# A nanobody against an Oscillibacter acyl carrier protein

A tryptophan sits in a loop at one side of this site, next to a helix bearing a histidine and beyond it a stretch of aliphatic side chains edged with acids. The target is an acyl carrier protein from an uncultured Oscillibacter sp., and the binder is a nanobody, numbered sequentially along its chain. Every structure and every effect on binding described here comes from computation, not from experiment.

Target: MDSVMERIDKVFKIVFPGKDLTVDEGTTPDEVEGWDSLQHINLLSLLEDEFGIQFDVEQIVSMETVGDIARAVRDLI

Starting nanobody: QVQLQESGGGLVQPGGSLRLSCAASGDFFSYYNVGWYRQAPGHQRELVAVKEVFFSPEYTESVKGRFTISRDNARKMVYLQMNSLKPEDTAVYYCNAKLAPILLRYGDGYNYWGQGTQVTVSS

Each variant is made from, and compared with, the best design so far, called the parent. All changes are in the nanobody.

## Y31F

Y31, in CDR1, rests against target V57 and V61 and hydrogen-bonds to target E58. With phenylalanine here, predicted binding is greatly reduced. No reliable pose emerges, so the missing hydroxyl, though the only chemical difference, cannot be tied to a particular lost contact.

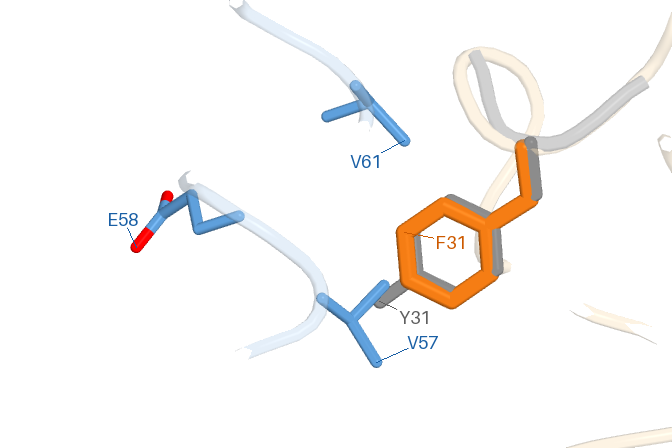
Y31F near target V57, E58 and V61, with the old side chain in gray, the new one in orange and target residues in blue. These views use one predicted model apiece and draw its polar contacts as dashes; the text counts only contacts that most of the models share.

## F54V/Y106R

F54, in CDR2, lies among target P29, W35, H40, M63 and E64, while Y106, in CDR3, covers target V57. The variant scores far below the parent, and its placement is uncertain. Valine probably cannot span the surface that the ring covers, but the arginine may share the blame.

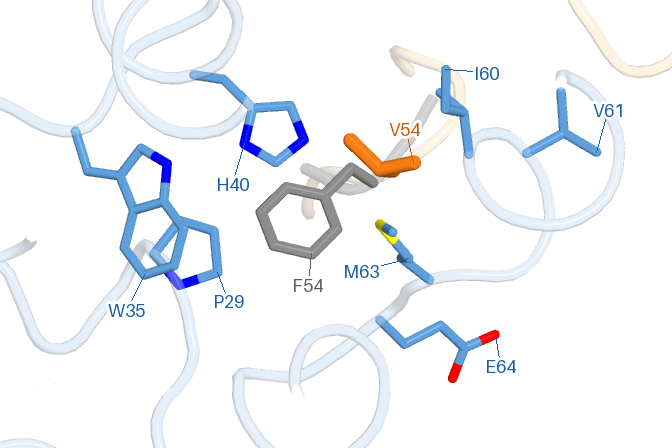
F54V, overlaid on the parent's pose, near target P29, W35, H40 and M63.

## E52T/V53W/P101W

In CDR2, E52 hydrogen-bonds to target S37 and V53 grazes target I60 and V61; in CDR3, P101 only brushes target I41. Together the changes are predicted to impair binding. The complex is not modelled with confidence, though two tryptophans could plausibly crowd positions that held small residues.

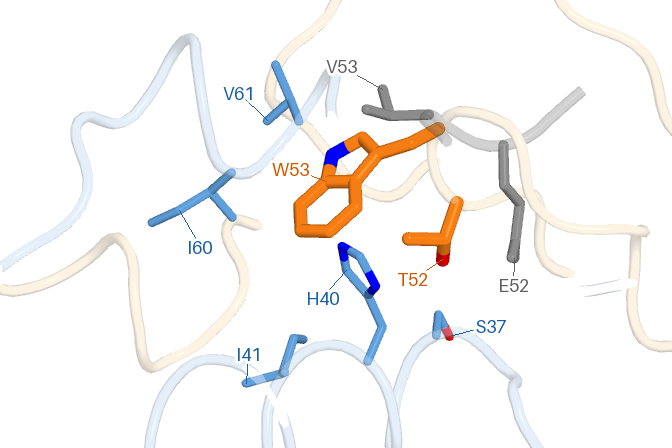
V53W and E52T near target S37, H40, I60 and V61.

## F54N/F55I/R105G

Beside F54, the nanobody's F55 presses on target P29, W35, D36, S37 and H40. R105, in CDR3, lightly contacts target E48, Q54 and F55. The modelled interface deteriorates sharply, leaving no dependable pose. Losing both CDR2 rings is a likely cause, although glycine may also loosen CDR3.

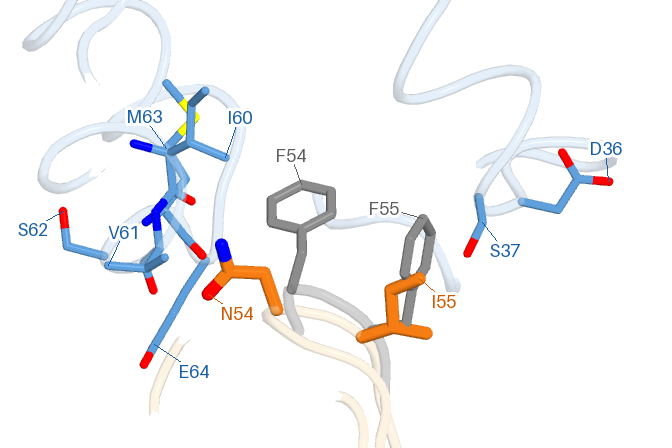
F54N and F55I, overlaid on the parent's pose, near target D36, S37, M63 and E64.

## V53R/F55V/I102D

V53 is at the margin of the contact, the nanobody's F55 meets the W35 loop, and I102, in CDR3, nestles among target H40, I41, L44 and I60. This variant is a much poorer predicted binder and has no settled placement. Burying aspartate in a hydrophobic patch should be costly, but its effect cannot be separated from the other two.

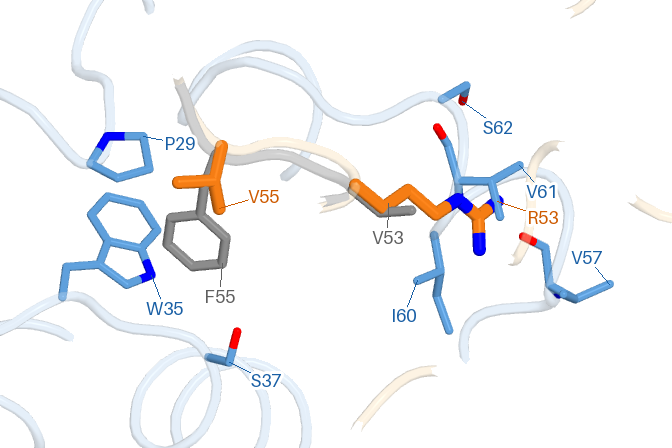
F55V and V53R, overlaid on the parent's pose, near target P29, W35, I60 and V61.

## Y31F/F54V/Y106R

This combines earlier changes at Y31, the partner of target E58; at F54, next to target W35 and M63; and at Y106, over target V57. Predicted binding is again greatly reduced. The pose stays unresolved, with no sign that the changes compensate for one another.

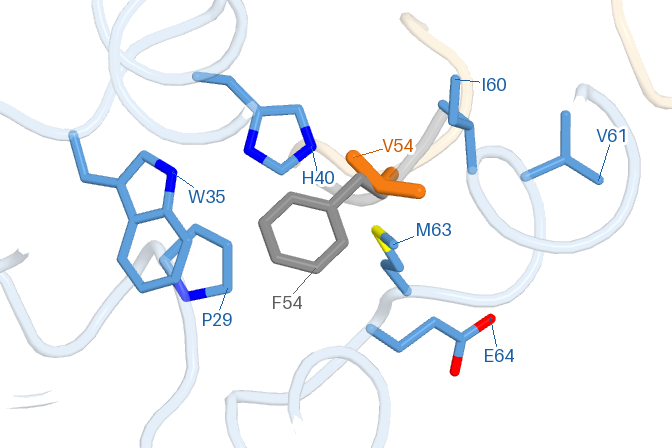
F54V near target P29, W35, H40 and M63.

## P101L

P101 makes only a glancing contact with target I41. Leucine in its place scores far below the parent, without a trustworthy pose. So small a contact does not explain the loss; leucine may fit this spot badly or shift the CDR3 loop.

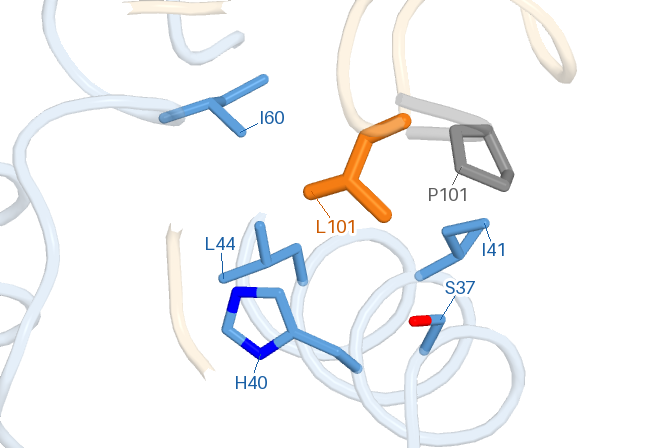
P101L near target S37, H40, I41 and L44.

## F55P/S56E

The nanobody's F55 lies along target W35 and its neighbours, and its S56 hydrogen-bonds to target D30. The pair is predicted to impair binding severely. No clear placement is found, but the chemistry suggests two problems: proline removes the aromatic surface and constrains the backbone, and glutamate brings negative charge toward an aspartate.

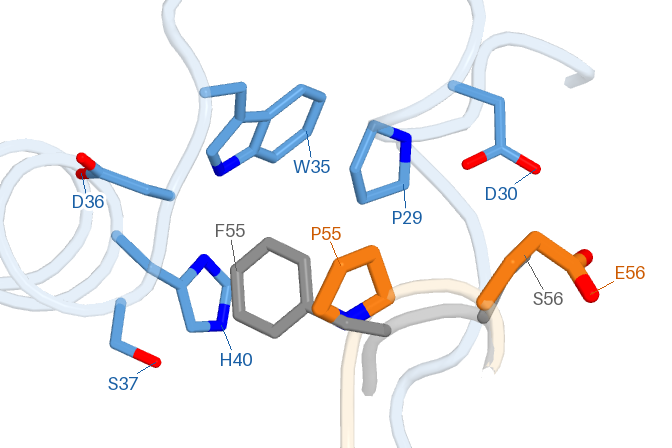
F55P and S56E, overlaid on the parent's pose, near target P29, D30, W35 and D36.

## L103F/Y106E

L103, in CDR3, sits on target V57 and I60, and Y106 also leans on V57. The modelled interface deteriorates heavily, and the nanobody cannot be placed with confidence. A bulkier ring and a new charge both arrive at a nonpolar surface, and either could be responsible.

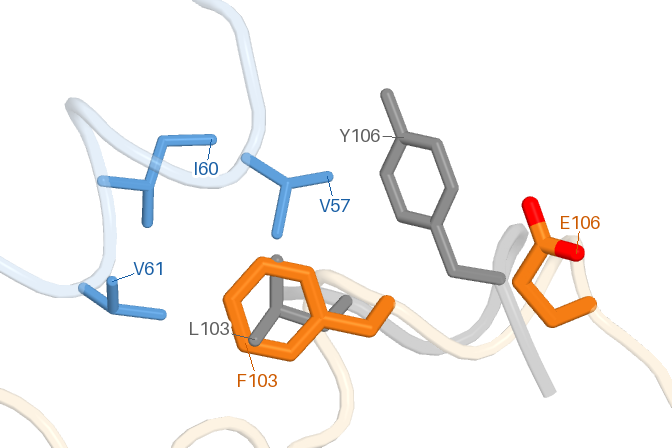
L103F and Y106E near target V57, I60 and V61.

## P101E/Y106F

P101 skims target I41, and Y106 rests on target V57. Predicted binding is improved, and this variant becomes the parent.

F106 reaches target D56 and I60 as well as V57, and L103 gains target V61. E101 lies loosely against target S37 and I41, while E52 gives up its hydrogen bond to S37. Without a hydroxyl, the ring may settle more easily onto the aliphatic patch, though neither change is tested alone.

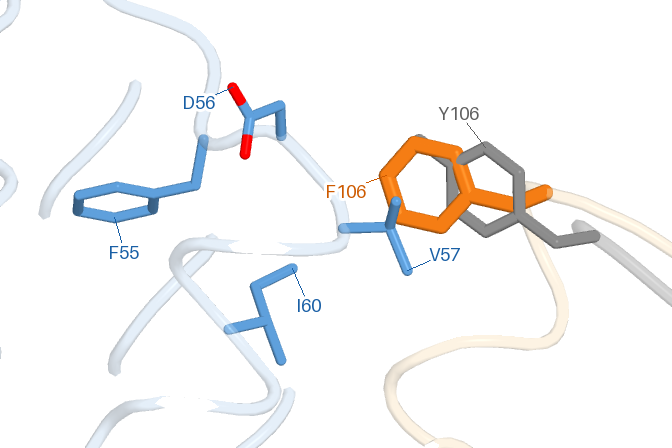
Y106F near target F55, D56, V57 and I60.

## V53I

In the new parent, V53 only just reaches target V61. Isoleucine is predicted to improve binding and is carried forward. I53 makes firm contact with V61, so the extra methylene probably fills a small gap while preserving the branched, nonpolar character of the position.

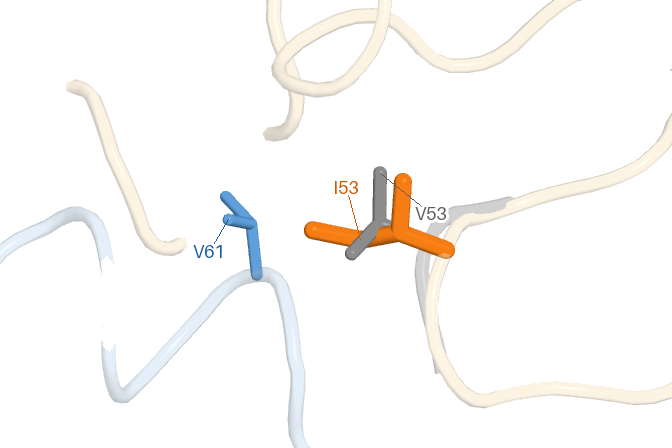
V53I next to target V61.

## I102V/G107M/N111D

I102 contacts target H40, I41, L44 and I60, whereas G107 and N111, also in CDR3, have no lasting contact with the target. The variant scores above the parent and replaces it.

V102 keeps I41 and I60 but lets go of H40 and L44. M107 adds packing on target V57, and D111 stays off the interface. The methionine's added nonpolar contact is a plausible source of the gain, but the credit belongs to the set.

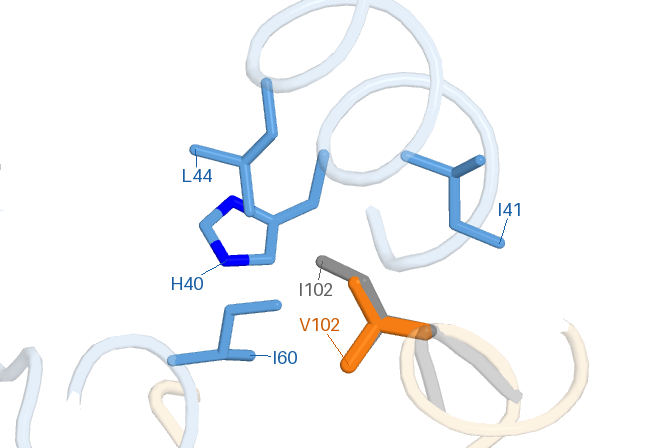
I102V among target H40, I41, L44 and I60.

## F55S

The nanobody's F55 still spans target P29, W35, D36, S37 and H40. Serine here makes a far poorer predicted binder.

S55 merely grazes target P29 and D30. F54 picks up target D36 and S37 but leaves M63 and E64, and V102 regains target H40. This single change shows the value of the ring at 55: its neighbour appears to move toward the vacancy, at the cost of its own contacts.

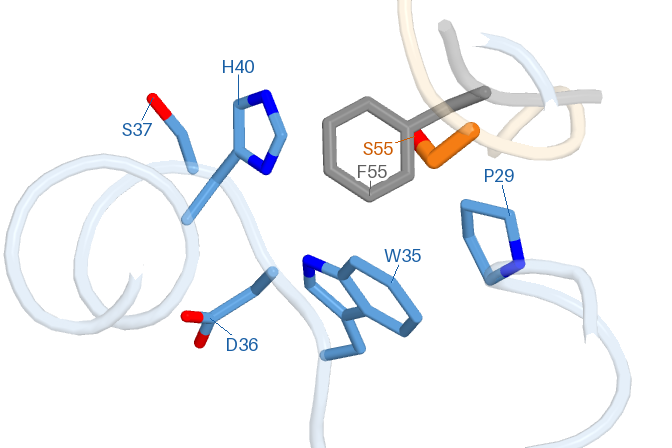
F55S near target P29, W35, D36, S37 and H40.

## F106R

F106 now lies on target V57 and I60. With arginine, predicted binding is reduced.

R106 retains both contacts, forms a salt bridge with target E48 and hydrogen-bonds to the backbone of target F55, but M107 loses V57. The new polar bonds may not repay the cost of stripping water from a charged group and disturbing the adjacent packing.

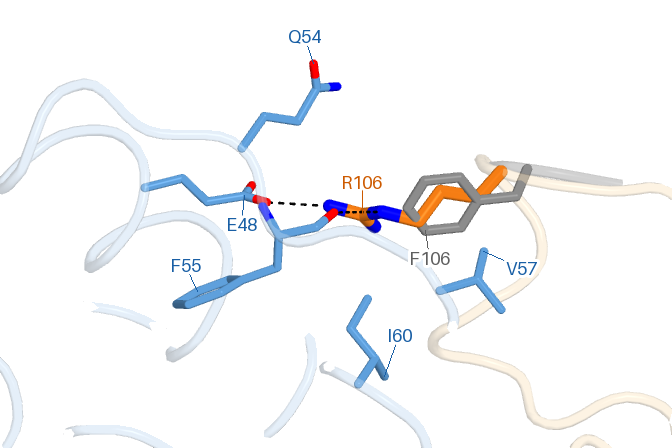
F106R near target E48, F55, V57 and I60.

## Y31W/V102R/M107L

Y31 contacts target V57, E58 and V61, with its hydrogen bond to E58 intact. V102 sits on target I41 and I60, and M107 on V57. The modelled interface deteriorates greatly, and no convincing pose remains. A long, charged arginine in the valine's hydrophobic seat is one likely cause, although the other changes may contribute.

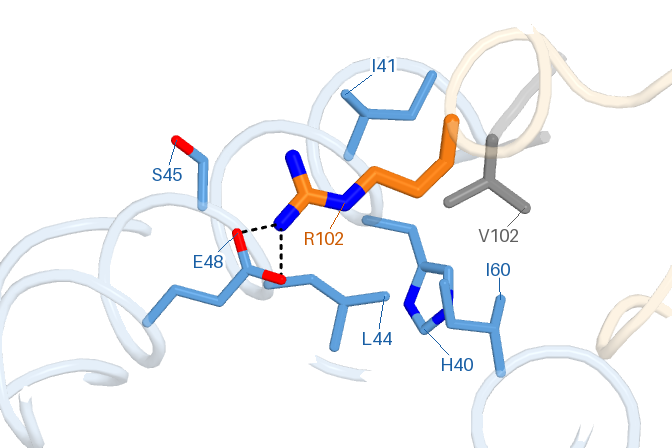
V102R near target H40, I41, L44 and I60.

## S30K/F55T

S30, in CDR1, brushes target V61, and the nanobody's F55 covers the surface from target P29 to H40. This variant scores far below the parent.

K30 gains a salt bridge with target E58 and packs against V61. T55 holds target W35 and D36 but loses P29, S37 and H40. Given the result for F55S, the missing ring probably outweighs whatever the lysine offers.

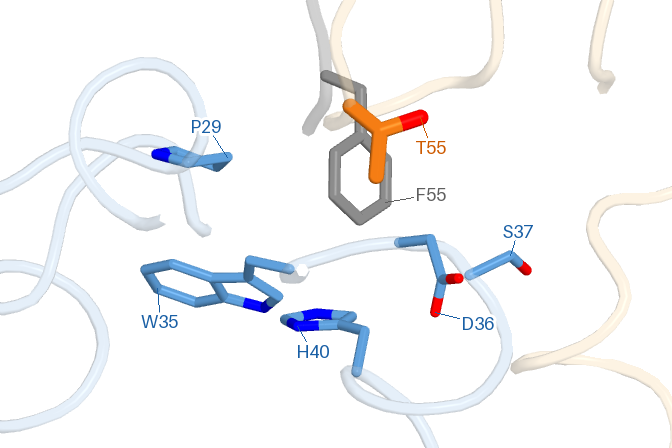
F55T near target P29, W35, D36, S37 and H40.

## Y31V

Y31 lies over target V57, E58 and V61 and hydrogen-bonds to E58. With valine, predicted binding is essentially unchanged, and the parent is kept.

V31 makes only faint contact with V57 and V61. Elsewhere, F54 gains target T65 and F106 gains target D56, while L103 loses V61. The hydrogen bond therefore seems dispensable in this parent. The contacts do not explain why Y31F fares so much worse, although that change is made in the starting design.

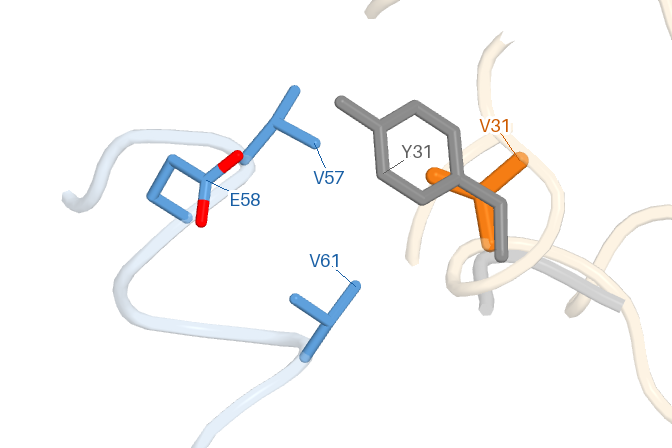
Y31V near target V57, E58 and V61.

## E101M/L103F

In this parent E101 hydrogen-bonds to target S37, and L103 rests on target V57, I60 and V61. The two changes are predicted to impair binding.

M101 trades the hydrogen bond for packing on target I41, and F103 keeps the leucine's partners. In CDR2, I53 loses V61, and F54 gains I60 but loses target P29 and W35. The larger ring may displace CDR2, or the lost polar contact may matter; this variant cannot distinguish them.

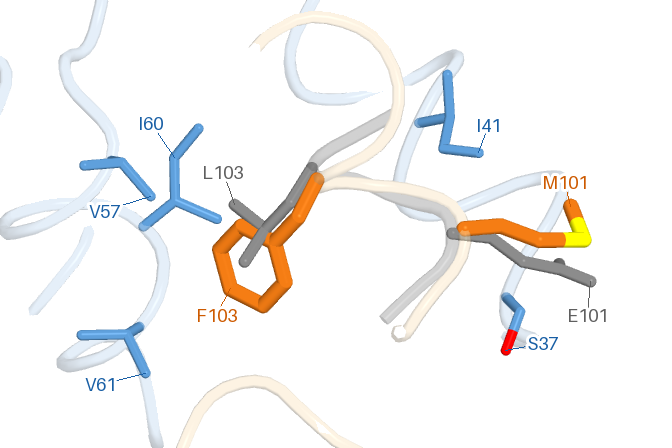
L103F and E101M near target S37, I41, V57, I60 and V61.

## The resulting design

The best design carries V53I/P101E/I102V/Y106F/G107M/N111D. It scores far above the starting nanobody, and its interface is modelled with confidence.

Final nanobody: QVQLQESGGGLVQPGGSLRLSCAASGDFFSYYNVGWYRQAPGHQRELVAVKEIFFSPEYTESVKGRFTISRDNARKMVYLQMNSLKPEDTAVYYCNAKLAEVLLRFMDGYDYWGQGTQVTVSS

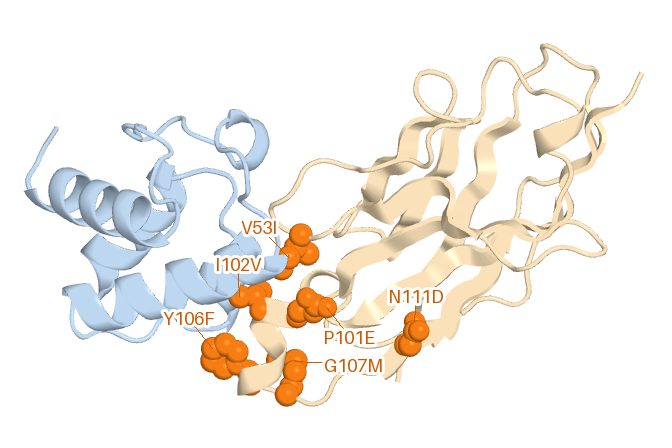
The whole final complex, with the target in pale blue, the nanobody in pale orange and side chains that differ from the start as orange spheres.

## What the target wants from a binder

The predictions favor two aromatic rings in CDR2, F54 and F55, against the target surface around P29, W35 and H40. Every variant that replaces either is a much poorer predicted binder. The evidence is firmest at 55, since 54 is only changed alongside other positions.

On target I41, V57, I60 and V61, they favor well-fitted nonpolar side chains: I53, V102, L103, F106 and M107. The small step from valine to isoleucine at 53 helps on its own, whereas variants with tryptophan at 53 or phenylalanine at 103 score lower, always in company with other changes.

Polar contacts in the best model line the rim: nanobody S56 with target D30, E101 with S37, R105 with E48 and Y31 with E58. Their individual worth is less certain, and position 31 tolerates valine in the improved design.

The predictions argue against shrinking the CDR2 rings, placing charges at 102 or 106, or using leucine at 101. Neither variant in which a new side chain forms a salt bridge comes out ahead, so the models favor preserving nonpolar packing over adding charge pairs.